The starting design was a 120-residue nanobody modelled against Immunity protein 27 from Bacteroidota, with all three CDR loops on the target and CDR3 making the broadest contact. Every structure here, and the direction of every change in binding, came from computation and was not checked by experiment.

Target sequence: MEKEIIGKWIFKNGEVIPDSNCFLIKSMIKNDLKEIKVSEDGWIKQYEDKNGIIWELTYPESHLQGGGPPKLRQIK

Starting nanobody: QVQLQESGGGLVQPGGSLRLSCAASGSVYGIIQPGWYRQTPGNQRELVATILSDGSTYYADSLKGRFTISRENAENTVYLQMNSLKPEDTAIYYCKYKLFSKPDFLKDYWGQGTQVTVSS

The predicted pose of the binder on its target:
């Protein structure tokens, strides 16, 4: 069972694109997870999966350049 | 809800110079990659130059040395300085901004394009 999924931007053929982990995180949020909590500023969200596992969505690099790739981490 | 305003295109003689600018307005949080592309009739849109959030630049190989991309972060504006222009540089030039978006992570916005014509 993965404890965290860390997205990254990659540079390919002159374009910044999301990596495969970014797509996995988006797919999990859309199809597998249910949002249960959102922080006051909207930058931290918590989700629950079908097994009761709690996941936290953050953007660890967002303060550096005004936005960054997502990170989804199991917290309970 | 990002709007891009382009300016600086026009008619110029070979050997001349133009400076294109593209200002982004609206919800412009998280500008990841502004850049310039160009398109001639019957061809696909091609990358000219782009500047990354860390300030590094990338140019199409055939254009390096004649064109310079820069950005002004305080005004969310990107520039393309085009020197030593040739008739082959005649095209519609488009700016593109790639922005962070929480729902989609990355989202592209395009300008309307500005015509650059280099003719004797």
């Amino acid at each position: 069972m993965e404890k965290e999924i860390i997205g990254k931007w990659i540079f390919k053929n002159g374009e910044v694109i999301p990596d495969s982990n970014c797509f996995l995180i988006k797919s999990m949020i859309k199809n597998d997870l249910k949002e249960i909590k959102v922080s006051e500023d909207g930058w931290i969200k918590q989700y629950e999966d079908k097994n009761g596992i709690i996941w936290e969505l953050t953007y660890p690099e967002s303060h550096l350049q005004g936005g960054g790739p997502p990170k989804l981490r199991q917290i309970k | 809800q990002v709007q891009l305003q382009e300016s600086g295109g026009g008619l110029v003689q070979p050997g001349g110079s133009l400076r294109l600018s593209c200002a982004a307005s609206g919800s412009v949080y998280g500008i990841i990659q502004p850049g310039w592309y160009r398109q001639t009739p019957g061809n696909q849109r091609e990358l000219v130059a782009t500047i990354l959030s860390d300030g590094s630049t990338y140019y199409a190989d055939s254009l390096k040395g004649r064109f310079t991309i820069s950005r002004e972060n305080a005004e969310n504006t990107v520039y393309l300085q085009m020197n030593s222009l040739k008739p082959e540089d005649t095209a519609i030039y488009y700016c593109k901004y790639k922005l962070f978006s929480k729902p989609d992570f990355l989202k592209d916005y395009w300008g309307q394009g500005t015509q650059v014509t280099v003719s004797s």

Numbering is sequential along each chain, not an antibody scheme. In CDR3, the binder's Phe100, Phe105 and Leu106 covered a largely hydrophobic surface that included target Trp9, Val16, Trp43 and Tyr59. The binder's Lys96 and Lys98 formed salt bridges with target Glu15, which also took a hydrogen bond from framework Tyr37. CDR1 and CDR2 reached a target strand around Gly14 and the stretch from Gln65 to Gly66. Each variant was built on the best design so far, called the reference. Substitutions are always in the binder, and the residues they touch belong to the target.

The first variant changed glycine 30 to asparagine, phenylalanine 100 to tyrosine, lysine 102 to tyrosine and aspartate 104 to glutamate. Gly30 had grazed target Gln65 and Gly66, Phe100 and Lys102 had lain against Trp43 and Tyr59, and Asp104 had paired with Lys26. It ranked far worse, with no reliable placement on the target. An added hydroxyl at position 100 may have fitted poorly, though four simultaneous changes obscured the cause.

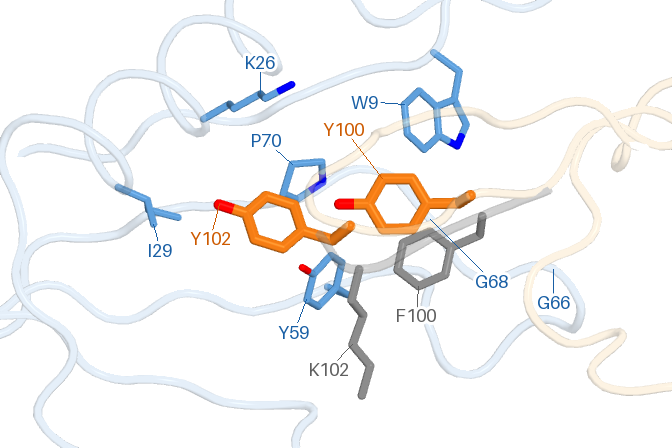
Tyr100 and Tyr102 near target Trp9, Tyr59 and Gly68, with old side chains in gray, new ones in orange and target residues in blue. Throughout, dashed lines are the polar contacts of just the one model drawn; the text follows the consensus of the predictions, so the two can differ.

Next came isoleucine 32 to valine and serine 53 to phenylalanine, at positions touching target Val16 and Gln65 respectively. The pair was predicted to weaken binding. Val32 added contact with Trp9 and Phe53 with Leu64, so the contacts did not explain the decline.

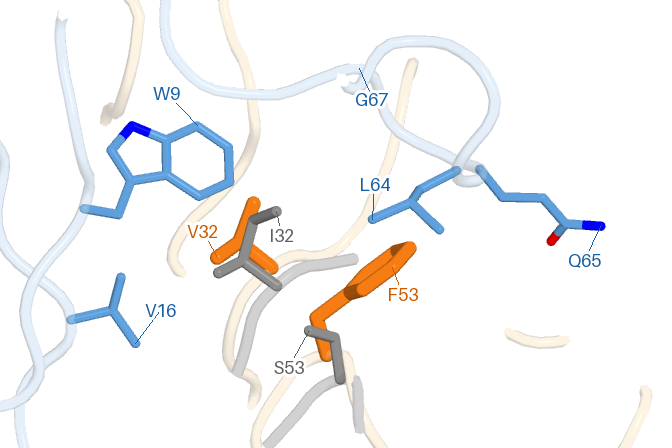
Val32 and Phe53 with target Trp9, Val16, Leu64 and Gln65.

The third variant combined glycine 30 to asparagine, isoleucine 32 to valine, lysine 102 to proline and aspartate 104 to glutamate. The old residues had met target Gly66, Val16, Trp43 and Lys26, among others. It scored above the start and became the reference. Asn30 hydrogen-bonded to the backbone of target Ser62, Leu64, Gly66 and Gly67, Val32 added Gly66, and Pro102 kept the aromatic contacts. Glu104 only brushed Lys26. An amide suits exposed loop backbone and proline may have stiffened CDR3, perhaps together outweighing the lost salt bridge.

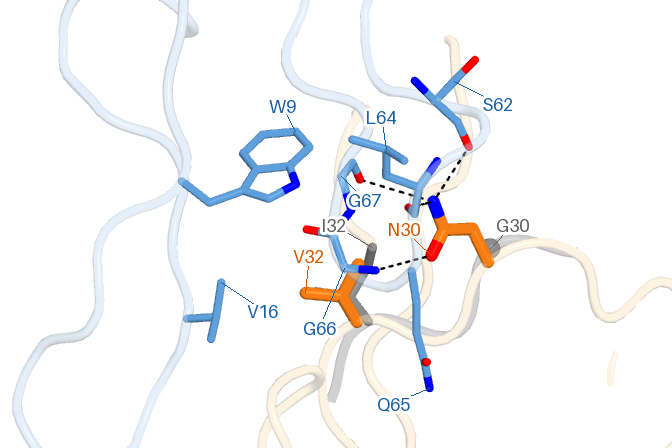
Asn30 and Val32 beside target Val16, Ser62, Leu64, Gly66 and Gly67.

Glutamine 33 to histidine, leucine 52 to asparagine, phenylalanine 100 to glutamine and proline 102 to leucine followed. Gln33 had hydrogen-bonded to the backbone of target Gly14 and Val16, Leu52 had rested on Phe11, and the CDR3 pair on Trp43 and Tyr59. The set was computed to be highly unfavorable, leaving the pose uncertain. Replacing two hydrophobic contacts with amides plausibly contributed.

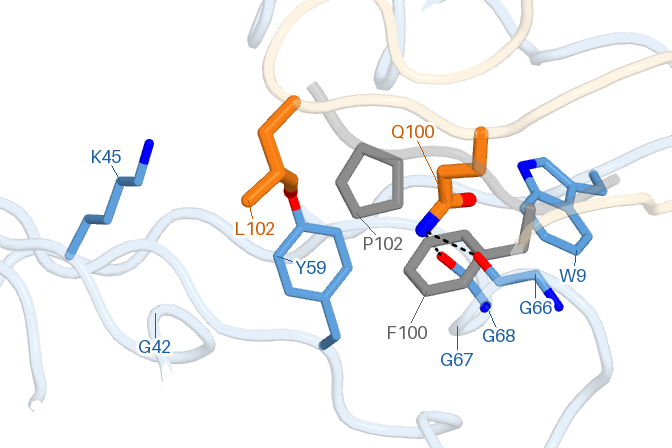
Gln100 and Leu102 near target Trp9, Gly42, Tyr59 and Gly67.

Another variant changed glutamine 33 to arginine and phenylalanine 105 to methionine. Gln33 had held the target strand, while Phe105 had sat among Trp9, Cys22, Lys26, Tyr59 and Pro70. It was expected to be a much weaker binder and had no dependable pose. Arginine may have been too long, or methionine a poor substitute for a flat ring.

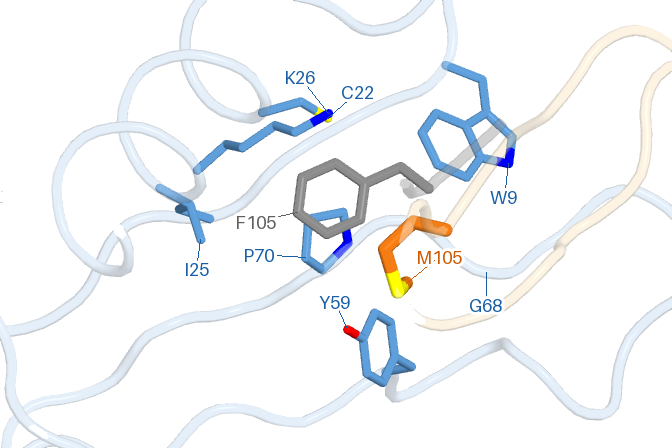
Met105 among target Trp9, Cys22, Lys26 and Tyr59, overlaid on the reference pose.

Phenylalanine 100 to asparagine was then paired with leucine 106 to glutamine. Phe100 had covered target Trp43 and Tyr59, and Leu106 had touched Trp9, Val16, Ile17 and Pro18. This variant scored far below the reference and could not be placed with confidence. Polar amides probably compensated poorly for the lost hydrophobic burial.

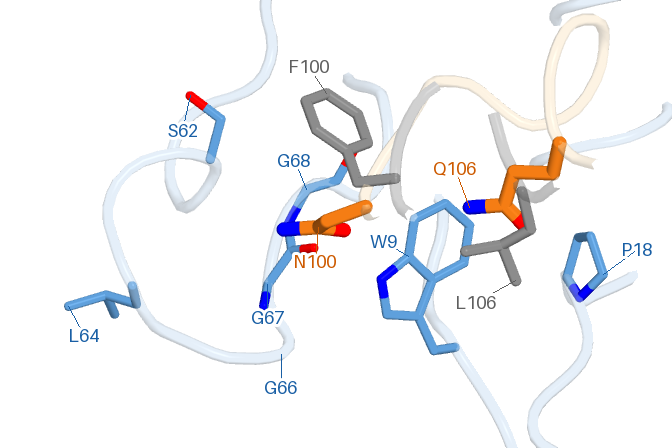
Asn100 and Gln106 near target Trp9, Pro18 and Gly67, overlaid on the reference pose.

The seventh variant carried tyrosine 29 to proline, asparagine 30 to glycine, serine 53 to aspartate and lysine 98 to arginine. Tyr29 had touched target Trp43 and, like Asn30, bonded to loop backbone. Ser53 had met Gln65, and Lys98 had paired with Glu15. It ranked much worse. Arg98 preserved the salt bridge and Asp53 bonded to the Gly66 backbone, but Pro29 and Gly30 made almost no contact, suggesting that CDR1 had lost a useful grip.

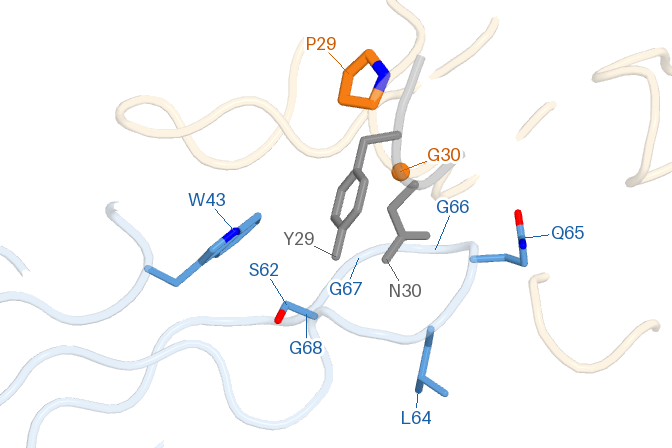
Pro29 and Gly30 beside target Trp43, Ser62, Gln65 and Gly66.

Phenylalanine 105 to proline and leucine 106 to valine altered the neighbors spanning target Trp9, Val16, Cys22 and Tyr59. They were predicted to weaken binding greatly, and no convincing pose emerged. Both side chains were smaller and likely left that surface underfilled.

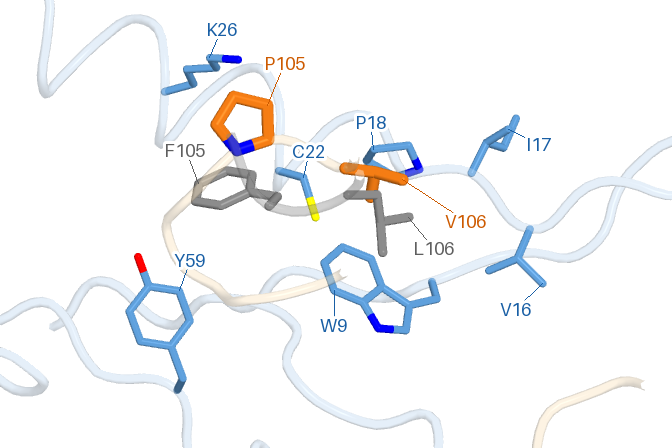
Pro105 and Val106 near target Trp9, Val16, Cys22 and Tyr59, overlaid on the reference pose.

Serine 56 to leucine, at a position without steady contact, accompanied phenylalanine 105 to tryptophan, between target Tyr59 and the helix bearing Cys22 and Lys26. The result was computed to be favorable, and both substitutions were carried forward. Trp105 gave up Trp9 but reached Ile25 and hydrogen-bonded to Tyr59. Since Leu56 stayed off the target, the larger ring, with its hydrogen-bond donor, was the likelier contributor.

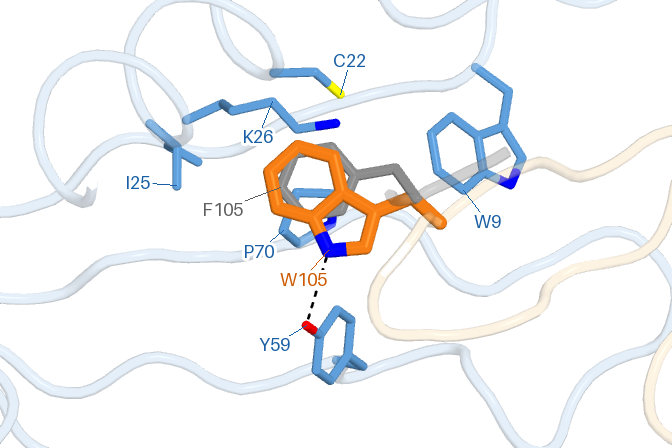
Trp105 among target Cys22, Ile25, Lys26, Tyr59 and Pro70.

The tenth variant made isoleucine 31 to glycine and glutamine 33 to lysine. Ile31 had skimmed target Gln65 and Gly66, and Gln33 had bonded to the Gly14 and Val16 backbone. It scored far lower, with its placement unresolved. Lysine cannot both donate and accept hydrogen bonds as glutamine does, and glycine may have loosened CDR1.

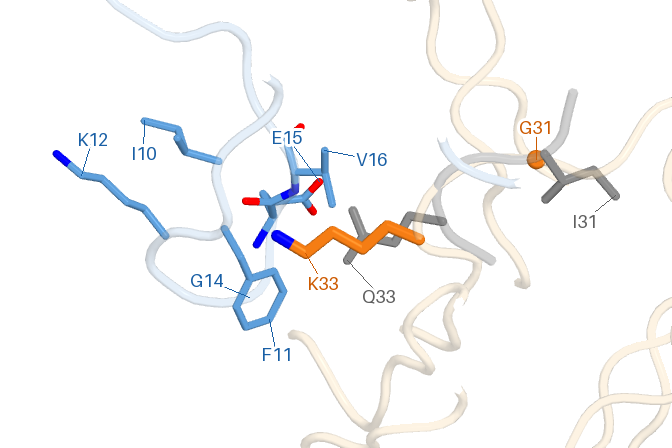
Gly31 and Lys33 with target Gly14, Glu15 and Val16, overlaid on the reference pose.

Serine 53 to phenylalanine returned, now with proline 103 to serine. Ser53 had touched target Gln65, and Pro103 had no steady partner. This variant was expected to be a stronger binder and became the reference. Phe53 spread across Leu64, Gln65 and Gly66, while Ser103 remained free. Asn30 traded its bonds to Ser62 and Leu64 for packing against Trp43 and Gly67. Because Phe53 had also appeared in the weaker second variant, any benefit from it probably depended on its surroundings.

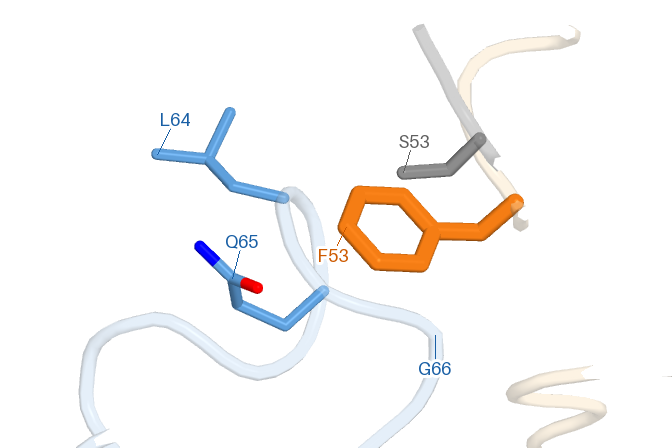
Phe53 against target Leu64, Gln65 and Gly66.

Tryptophan 105 to phenylalanine and leucine 106 to glutamate came next, replacing residues on the target helix and on Trp9, Val16 and Ile17 respectively. They were computed to be strongly unfavorable, without a trustworthy pose. Phenylalanine had served at position 105 before, so a charge on the hydrophobic patch was the main suspect.

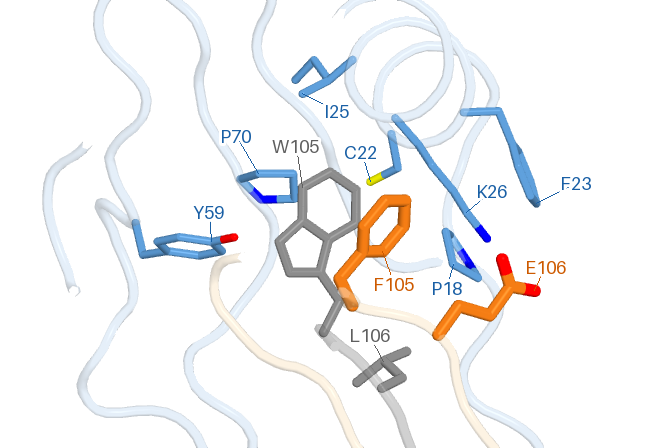
Phe105 and Glu106 near target Pro18, Cys22, Ile25 and Tyr59.

The following variant combined isoleucine 31 to glutamine, phenylalanine 100 to tyrosine, proline 102 to leucine and leucine 106 to tyrosine. Ile31 had just reached target Gly66, Phe100 and Pro102 had shared Trp43 and Tyr59, and Leu106 had covered Val16. It ranked far worse and found no settled position. Three bulkier side chains may have crowded CDR3.

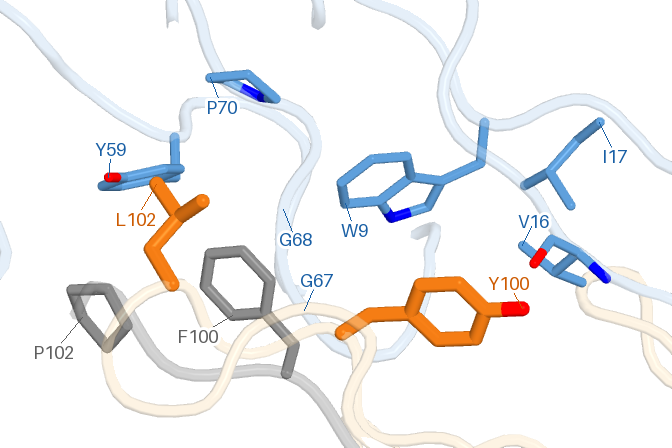
Tyr100 and Leu102 near target Trp9, Tyr59 and Gly68, overlaid on the reference pose.

Proline 34 to glutamate and threonine 50 to serine changed one residue with no steady contact and one that grazed target Gly14. The variant scored level with the reference and was not kept. Ser50 bonded to the Gly14 backbone and Glu34 stayed clear, but Leu106 lost Val16 and Ile17, possibly cancelling any gain.

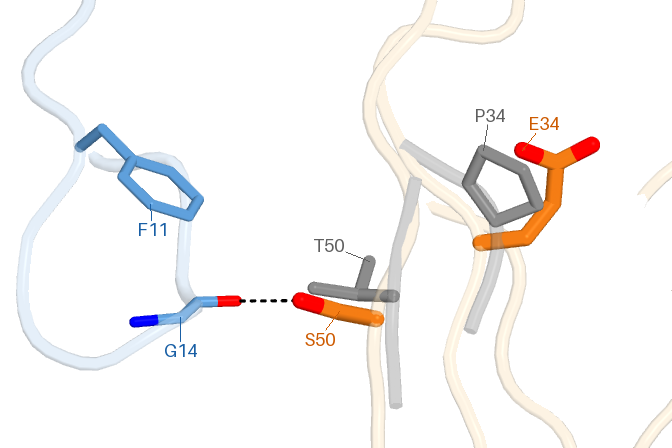
Glu34 and Ser50 with target Phe11 and Gly14.

Threonine 50 to serine, beside target Gly14, was then joined by phenylalanine 100 to leucine, where the ring had touched Trp9, Trp43, Tyr59, Gly67 and Gly68. This was predicted to weaken binding sharply. Ser50 made the same bond, but Leu100 lost Trp9 and Gly68, and Pro102 came away from Tyr59. As Ser50 had just been tolerated, the missing ring was the probable cause.

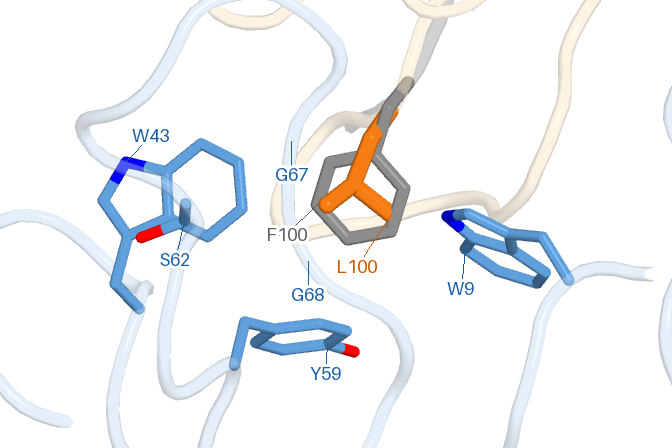
Leu100 among target Trp9, Trp43, Tyr59 and Gly67.

Phenylalanine 53 to serine and proline 102 to arginine replaced residues lying on target Leu64 to Gly66 and on Gly42, Trp43 and Tyr59. The variant ranked about the same, and the reference stood. Ser53 bonded to the Gln65 backbone, while Arg102 kept the packing and bonded to the Asp41 and Gly42 backbone. These hydrogen bonds may have offset the smaller contact at position 53.

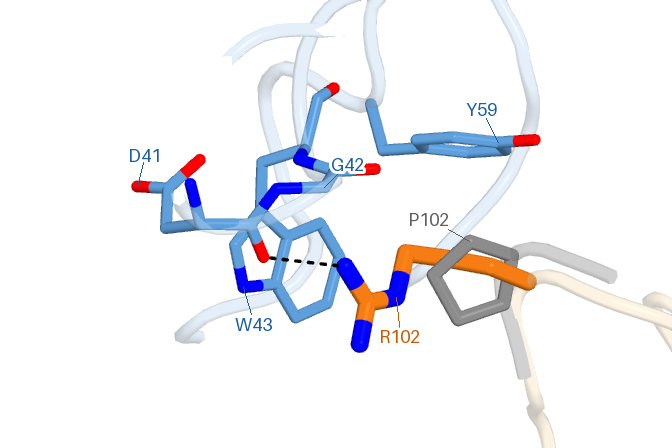
Arg102 with target Asp41, Gly42, Trp43 and Tyr59.

The best design overall was the eleventh variant, which ranked far better than the start and had a confidently predicted interface. It carried Asn30, Val32, Phe53, Leu56, Pro102, Ser103, Glu104 and Trp105.

Final nanobody: QVQLQESGGGLVQPGGSLRLSCAASGSVYNIVQPGWYRQTPGNQRELVATILFDGLTYYADSLKGRFTISRENAENTVYLQMNSLKPEDTAIYYCKYKLFSPSEWLKDYWGQGTQVTVSS

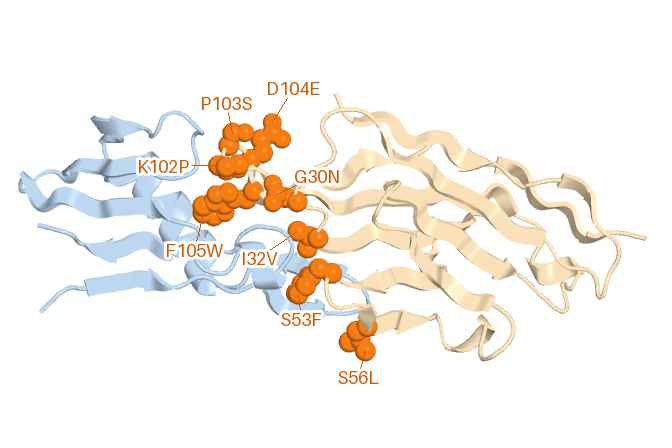
The final complex, with the target in pale blue, the binder in pale orange and side chains that differ from the start as orange spheres.

For this target, the predictions favored a hydrophobic CDR3 core: phenylalanine at 100 against target Trp9, Trp43 and Tyr59, a large aromatic at 105 beside the helix, preferably tryptophan, and leucine at 106 over Val16 and Ile17. Around it, the better designs kept Gln33 on the target's strand backbone, Asn30 at its glycine-rich loop, and Tyr37, Lys96 and Lys98 around its Glu15. Positions 53 and 102 accepted more than one kind of side chain, and the salt bridge from position 104 appeared dispensable. The predictions argued against polar, charged or smaller residues at 100 and 106, tyrosine at either, losing the ring at 105, and replacing Gln33. Every substitution was made alongside others, so these preferences remained inferences.